Client: The target is a UrcA family protein from Janthinobacterium: MKLVLALLLGLPLLAGAQEKLPADVAKYVENAEMCEHFAGEWDDNDKARQREIIQAIDQSCGAAQRQLKRLHVKYARQPAIKKVIAAHANDAVMSFRIQGKRG

The starting nanobody, numbered sequentially, is: QVQLQESGGGLVQAGGSLRLSCAASGNIFRIIAMGWYRQAPGKEREFVAGILFNGKTKYADSVKGRFTISRDNAKNTVYLQMNSLKPEDTAVYYCAVFGGLSSDPDDEYEYWGQGTQVTVSS

Folding the sequences together gives this model.
Amino acid sequence: MKLVLALLLGLPLLAGAQEKLPADVAKYVENAEMCEHFAGEWDDNDKARQREIIQAIDQSCGAAQRQLKRLHVKYARQPAIKKVIAAHANDAVMSFRIQGKRG
Amino acid sequence: QVQLQESGGGLVQAGGSLRLSCAASGNIFRIIAMGWYRQAPGKEREFVAGILFNGKTKYADSVKGRFTISRDNAKNTVYLQMNSLKPEDTAVYYCAVFGGLSSDPDDEYEYWGQGTQVTVSS
């Protein structure tokens, strides 16, 4: 009978990973989560809210995408951090298009 | 300057189909969303269909199942396939583009086409 130890030590899954993130990864996670959040909140009927959502998408998704490229390389040899970075490369971050330069 | 070029409107019998196109061109920095709105005589402009940069679509209840919005990302062009048209769909249809179209976040964030007439006869 050997099943008990693995399951009981299956652990509170949230506590360890969040507390150990480097500051740059934590900032990326924040931006990636904001990107996904505002992409889901797009509202066609409220012009003032639409402007707010568009600006938030522009800033958070753009930042997350640039951070992802840099952090993927920086933490390539740290599997736990690399897994967190990949987990937050959500559909909104990955599909965000940059067509030109901010002038 | 963002320019929106609409096409595809016209006269069609009830039950028929039309496909609208809207190409966005000019000094485009970023497009966040594109969509179609319509205005019938004596009524307020209303939302018809929209597509977000990530491909998520939204439809007014009155057109769900009959209209399909799509986008060609390489051409910054949005399409509206309108099937099973009804006389109630008669309106001027406007293309709209939303996004960070300049470096100043307080500048214009929305642009509108001049409209194309869709008339559905019984």

Consultant: All the structures and binding changes here are computed predictions, not measurements.

Client: What does Ile32Phe do in CDR1?

Consultant: This variant is predicted to bind far more weakly. Ile32 nestles against the target's hydrophobic Ile54, Ile57 and Phe96, whereas the variant cannot be placed reliably. A rigid, purely nonpolar ring may suit that spot poorly.

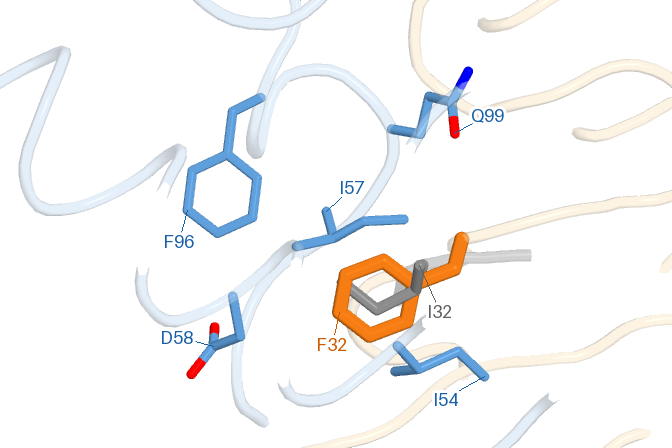
Ile32Phe near target Ile54, Ile57 and Phe96, with the old side chain gray, the new one orange and target residues blue. The close-ups each come from a single predicted structure, whose polar contacts are dashed; the description keeps to bonds found in a majority of the models.

Client: And Asn54Gln in CDR2, with Ser103Trp in CDR3?

Consultant: By the score, the pair is far inferior. Asn54 only grazes target Ala39, Asp91, Ala92 and Ser95, and Ser103 has no lasting partner. Both side chains grow, but without a dependable complex neither can be singled out.

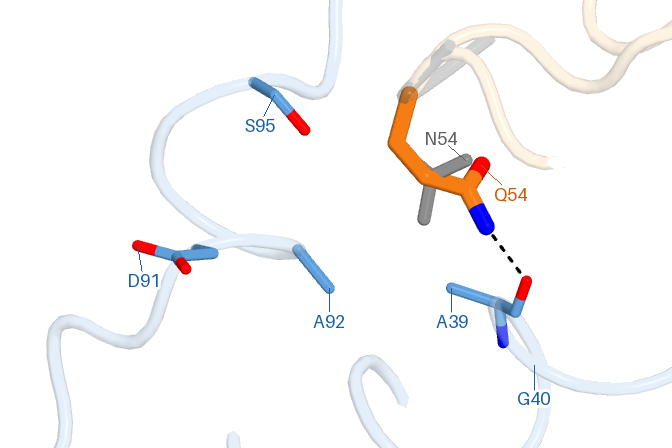
Asn54Gln beside target Ala39, Asp91, Ala92 and Ser95.

Client: What about Pro105Glu in CDR3?

Consultant: Predicted binding is about the same, so the starting design remains the baseline. The proline's backbone hydrogen bonds to target Arg51 and Gln55 disappear, and glutamate finds no regular partner. Gains elsewhere, including a bond from binder Tyr37 to target Gln50, may compensate.

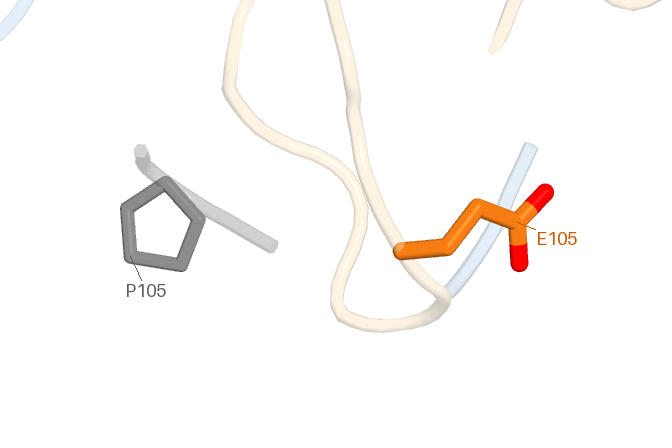
Pro105Glu, with the old binder laid onto the new pose and no target residue close enough to draw.

Client: How does Gly50Ser fare in CDR2?

Consultant: It is predicted to bind far more tightly and becomes the baseline. Glycine has no consistent contact, while serine hydrogen-bonds to Asp44 in a target loop. A small hydroxyl side chain probably gives that carboxylate a partner without crowding it.

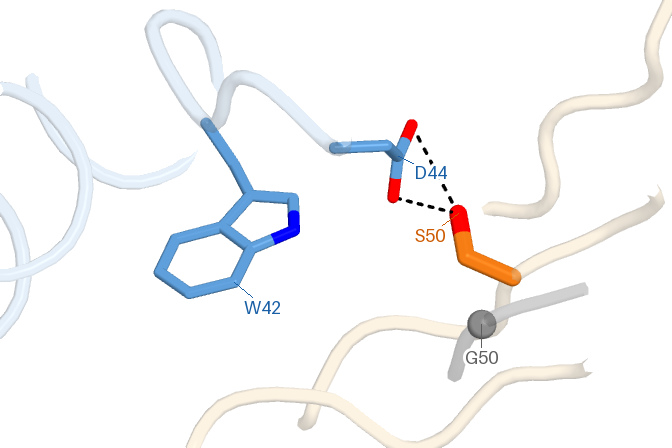
Gly50Ser with target Trp42 and Asp44.

Client: What happens with Pro105Leu?

Consultant: The score is essentially unchanged, and the baseline stays. Proline now rests against target Gln55, and leucine does likewise. Together with the glutamate result, this suggests that the side chain here matters little.

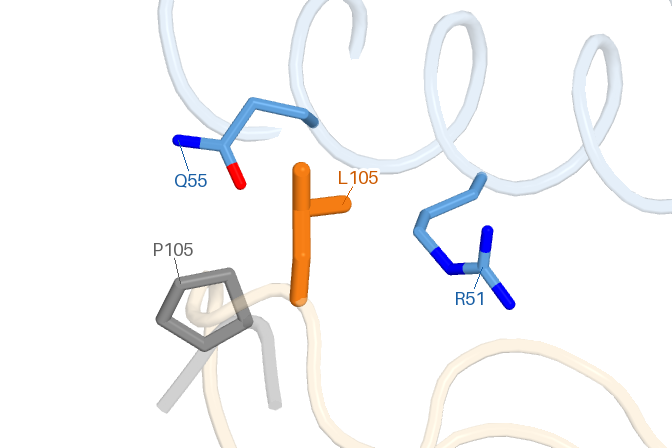
Pro105Leu near target Arg51 and Gln55.

Client: And Tyr109Phe in CDR3?

Consultant: The variant is superior by the score and is carried forward. Tyrosine hydrogen-bonds to the backbone of target Lys47 and lies against Gln50, Arg51 and Ile54. Phenylalanine gives up that bond but lies against all four. The ring seems to be what counts, probably because long polar side chains offer nonpolar stems to lean on.

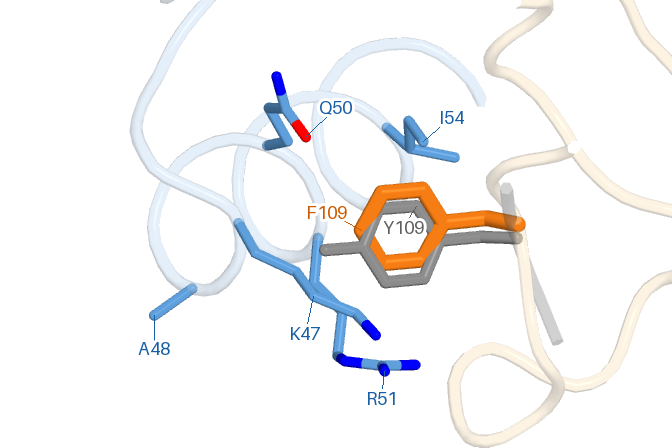
Tyr109Phe among target Lys47, Gln50, Arg51 and Ile54.

Client: What does Ala33Trp do in CDR1?

Consultant: Predicted binding is much weaker. Alanine touches target Trp42; tryptophan keeps that contact and adds a hydrogen bond to Asp44. Elsewhere, binder Arg30, Asn54 and Asp107 lose contacts, while Phe29 and Asn73 gain some. I infer that the bulk disturbs the wider fit.

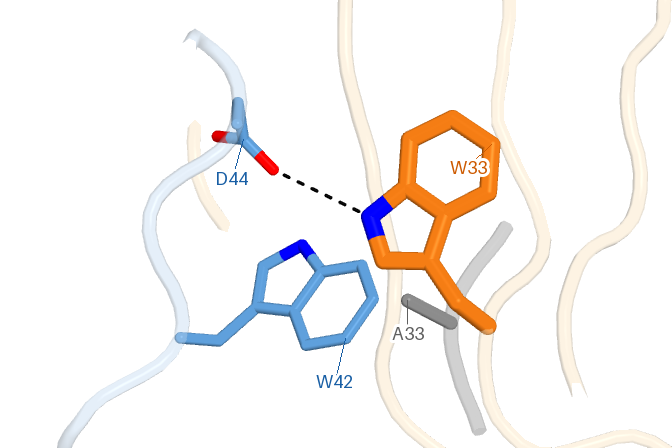
Ala33Trp beside target Trp42 and Asp44.

Client: How about Phe109Asp?

Consultant: It is inferior by the score. Aspartate forms a salt bridge with target Arg51 and still touches Ile54, but no longer reaches Lys47 or Gln50. Binder Pro105 and Asp107 also lose backbone bonds to Arg51. A charge pair apparently cannot replace the ring's broad coverage.

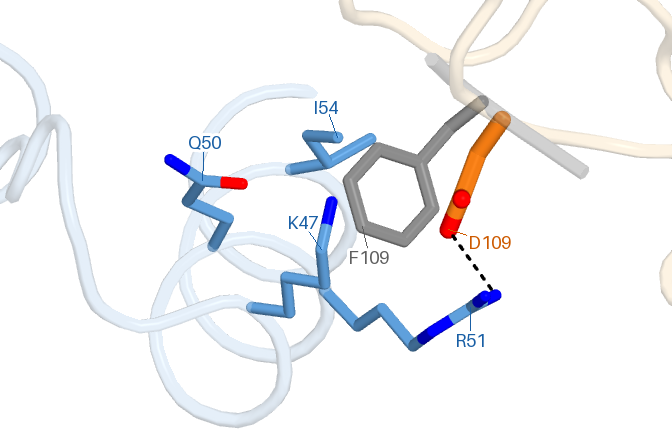
Phe109Asp with target Lys47, Gln50, Arg51 and Ile54.

Client: And Ala33Ile?

Consultant: This one is predicted to bind far more weakly. Isoleucine still meets target Trp42, but binder Ile32 loses its contact there, and binder Phe53 parts from target Ala39. With both larger residues faring badly, position 33 appears to have little room.

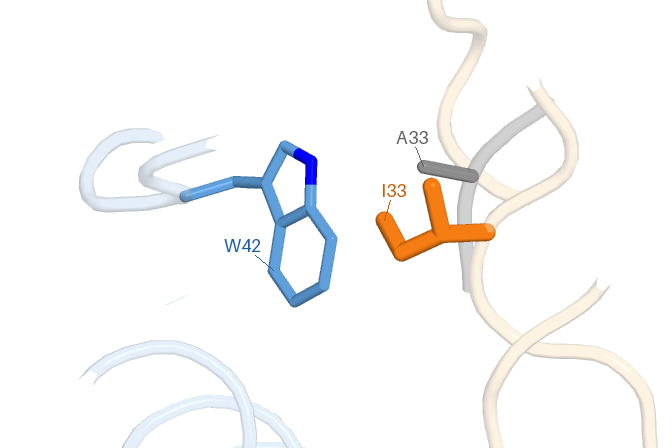
Ala33Ile next to target Trp42.

Client: What comes of Ile31Phe in CDR1?

Consultant: There is no real change in the score, so it is not kept. Isoleucine brushes target Gln99, and phenylalanine brushes Arg97 instead. The position seems too peripheral for a larger side chain to help.

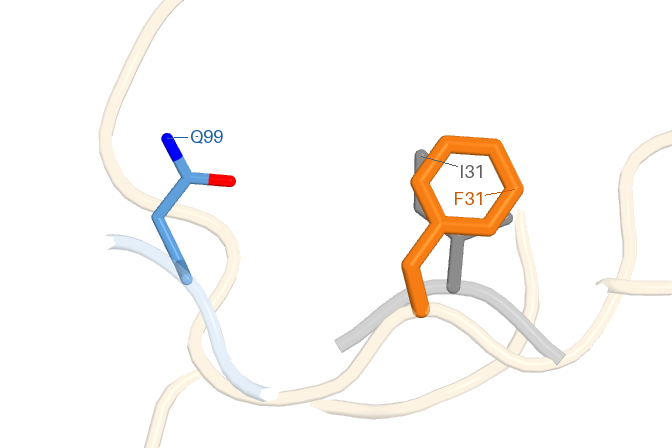
Ile31Phe near target Gln99.

Client: What about Ile32Pro?

Consultant: By the score, it is far inferior. In the baseline, Ile32 contacts target Trp42, Ile54, Ile57 and Phe96; proline retains only Trp42. The nanobody settles differently, losing Phe29's backbone bond to target Gln99 and the contacts of Tyr37 and Phe47 with target Asp44. Proline's short reach and constrained backbone could both contribute.

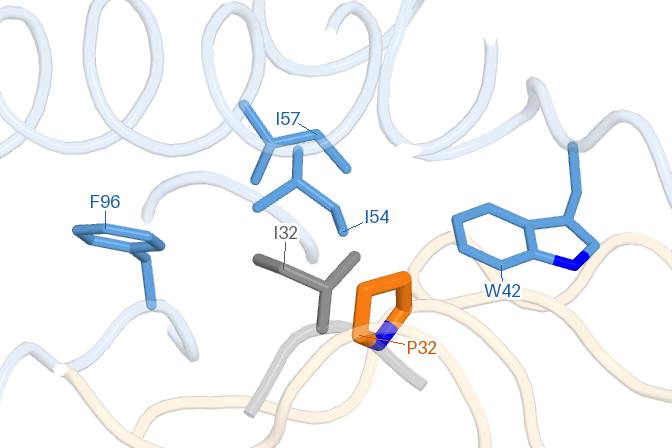
Ile32Pro with target Trp42, Ile54, Ile57 and Phe96.

Client: How do Arg30Ser in CDR1 and Glu110Asp in CDR3 fare together?

Consultant: The variant is predicted to bind more tightly, and both mutations enter the baseline. Arg30 touches target Ile54 and forms a salt bridge with Asp58; serine hydrogen-bonds to Asp58 and touches Phe96. Asp110 preserves the glutamate's salt bridge with target Lys47. Shorter side chains may hold these partners with less flexibility to give up, but neither mutation can be credited alone.

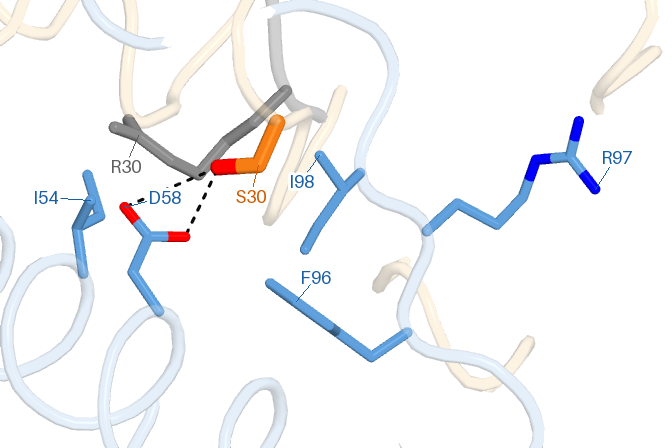
Arg30Ser near target Ile54, Asp58 and Phe96.

Client: And Phe29Asn with Ile32Tyr?

Consultant: Predicted binding stays about level, and neither is kept. Phe29 lies against target Asp58, Ile98, Lys101 and Arg102 and bonds backbone to backbone with Gln99, whereas asparagine only skims that loop. Tyr32 keeps target Trp42, Ile54 and Ile57, loses Phe96 and hydrogen-bonds to Asp58, which binder Ser30 releases. Gains and losses may cancel. A ring can therefore fit at position 32, perhaps helped by its hydroxyl or by the change at 29.

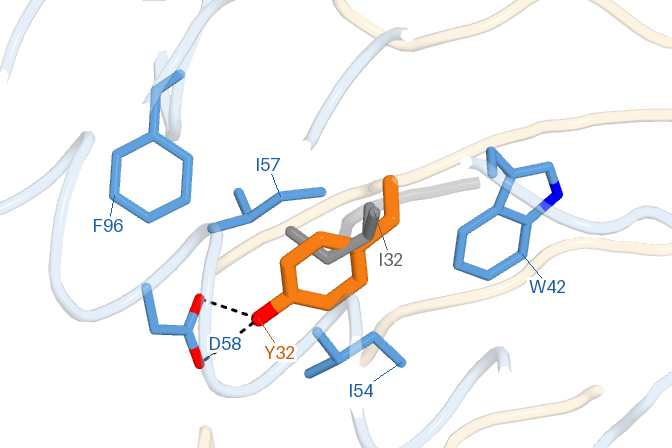
Ile32Tyr among target Trp42, Ile54, Ile57, Asp58 and Phe96.

Client: What happens with Asn54Gly and Phe109Ile?

Consultant: The combination is far inferior by the score and yields no trustworthy arrangement. Asn54 has only light contacts, while Phe109 spans target Lys47, Gln50, Arg51 and Ile54. Losing the ring is a plausible cause, but glycine could also loosen CDR2.

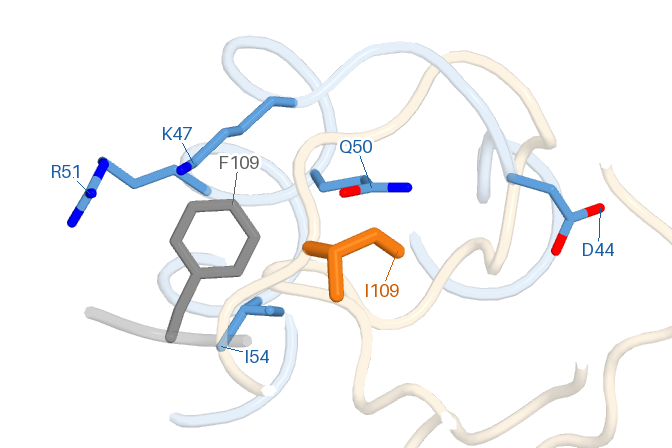
Phe109Ile near target Lys47, Gln50, Arg51 and Ile54, with the variant laid onto the earlier design's pose.

Client: How about Leu52Tyr in CDR2 with Phe98Tyr in CDR3?

Consultant: Much weaker binding is predicted. Leu52 sits against target Ala39 and Trp42, and Phe98 against Trp42 and Gln50. Added bulk or a buried hydroxyl might upset the fit around Trp42, though the variant's placement is too uncertain to tell.

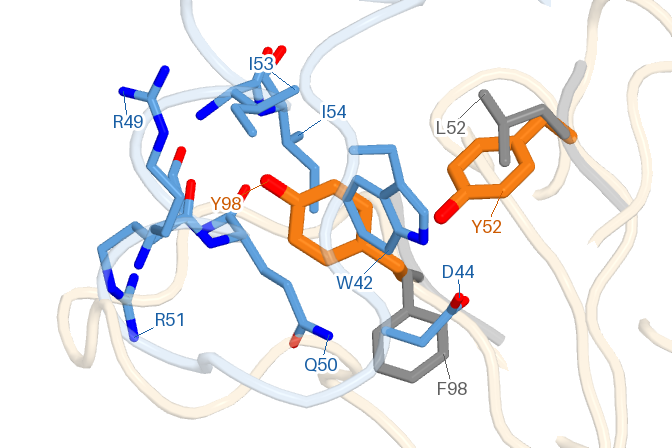
Leu52Tyr and Phe98Tyr around target Trp42, Asp44 and Gln50, with the variant laid onto the earlier design's pose.

Client: What does Ser50Ala do?

Consultant: It is predicted to bind more weakly. Removing the hydroxyl removes the hydrogen bond to target Asp44, leaving only a faint contact, although binder Lys58 gains contact with that aspartate. This supports the hydroxyl as a source of serine's advantage.

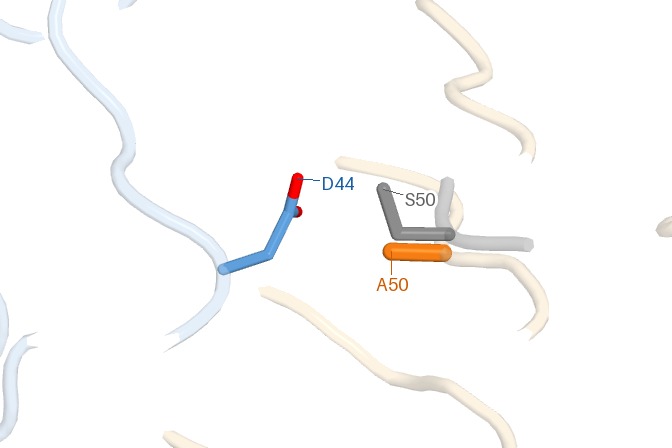
Ser50Ala beside target Asp44.

Client: And Gly100Trp with Pro105Arg, both in CDR3?

Consultant: That variant is far inferior by the score, with no reliable complex. Gly100 sits just within reach of target Ile54 and Asp58, and Pro105's backbone bonds to Arg51. Since position 105 tolerates other mutations, crowding by tryptophan is my suspicion, but arginine could also repel target Arg51.

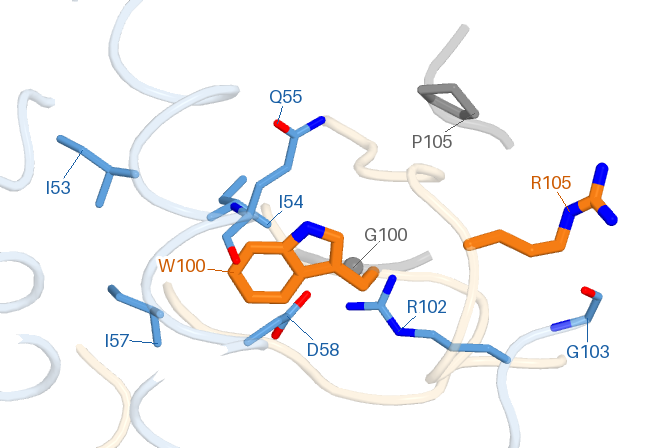
Gly100Trp and Pro105Arg near target Ile54, Gln55 and Asp58, with the variant laid onto the earlier design's pose.

Client: Which design is best overall?

Consultant: The one carrying Arg30Ser, Gly50Ser, Tyr109Phe and Glu110Asp is far superior to the start by the score, with a confidently modelled interface.

Its sequence is: QVQLQESGGGLVQAGGSLRLSCAASGNIFSIIAMGWYRQAPGKEREFVASILFNGKTKYADSVKGRFTISRDNAKNTVYLQMNSLKPEDTAVYYCAVFGGLSSDPDDEFDYWGQGTQVTVSS

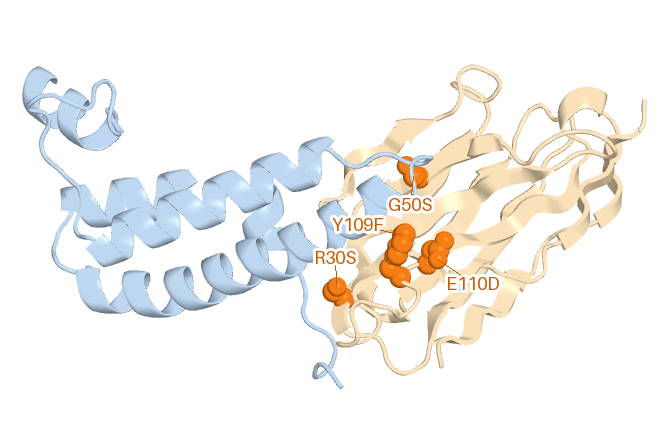
The final complex, with the target pale blue, the binder pale orange and side chains that differ from the start as orange spheres.

Client: What does this target want from a binder?

Consultant: The predictions favor a close-fitting hydrophobic core. Binder Ile32, Ala33, Leu52 and Phe98 surround target Trp42, while Ile32 and Phe53 cover target Ile57 and Phe96. Position 33 does best small, and position 109 with a nonpolar ring across target Lys47, Gln50, Arg51 and Ile54.

Around that core, they favor short polar partners, most clearly Ser50 for target Asp44. Ser30 for target Asp58 and Asp110 for target Lys47 are supported only as a pair. Binder positions 31 and 105 appear tolerant.

They argue against enlarging position 33, putting proline or phenylalanine alone at 32, and removing the hydroxyl at 50 or the ring at 109. An extra hydrogen bond or salt bridge does not seem to repay a disturbed fit.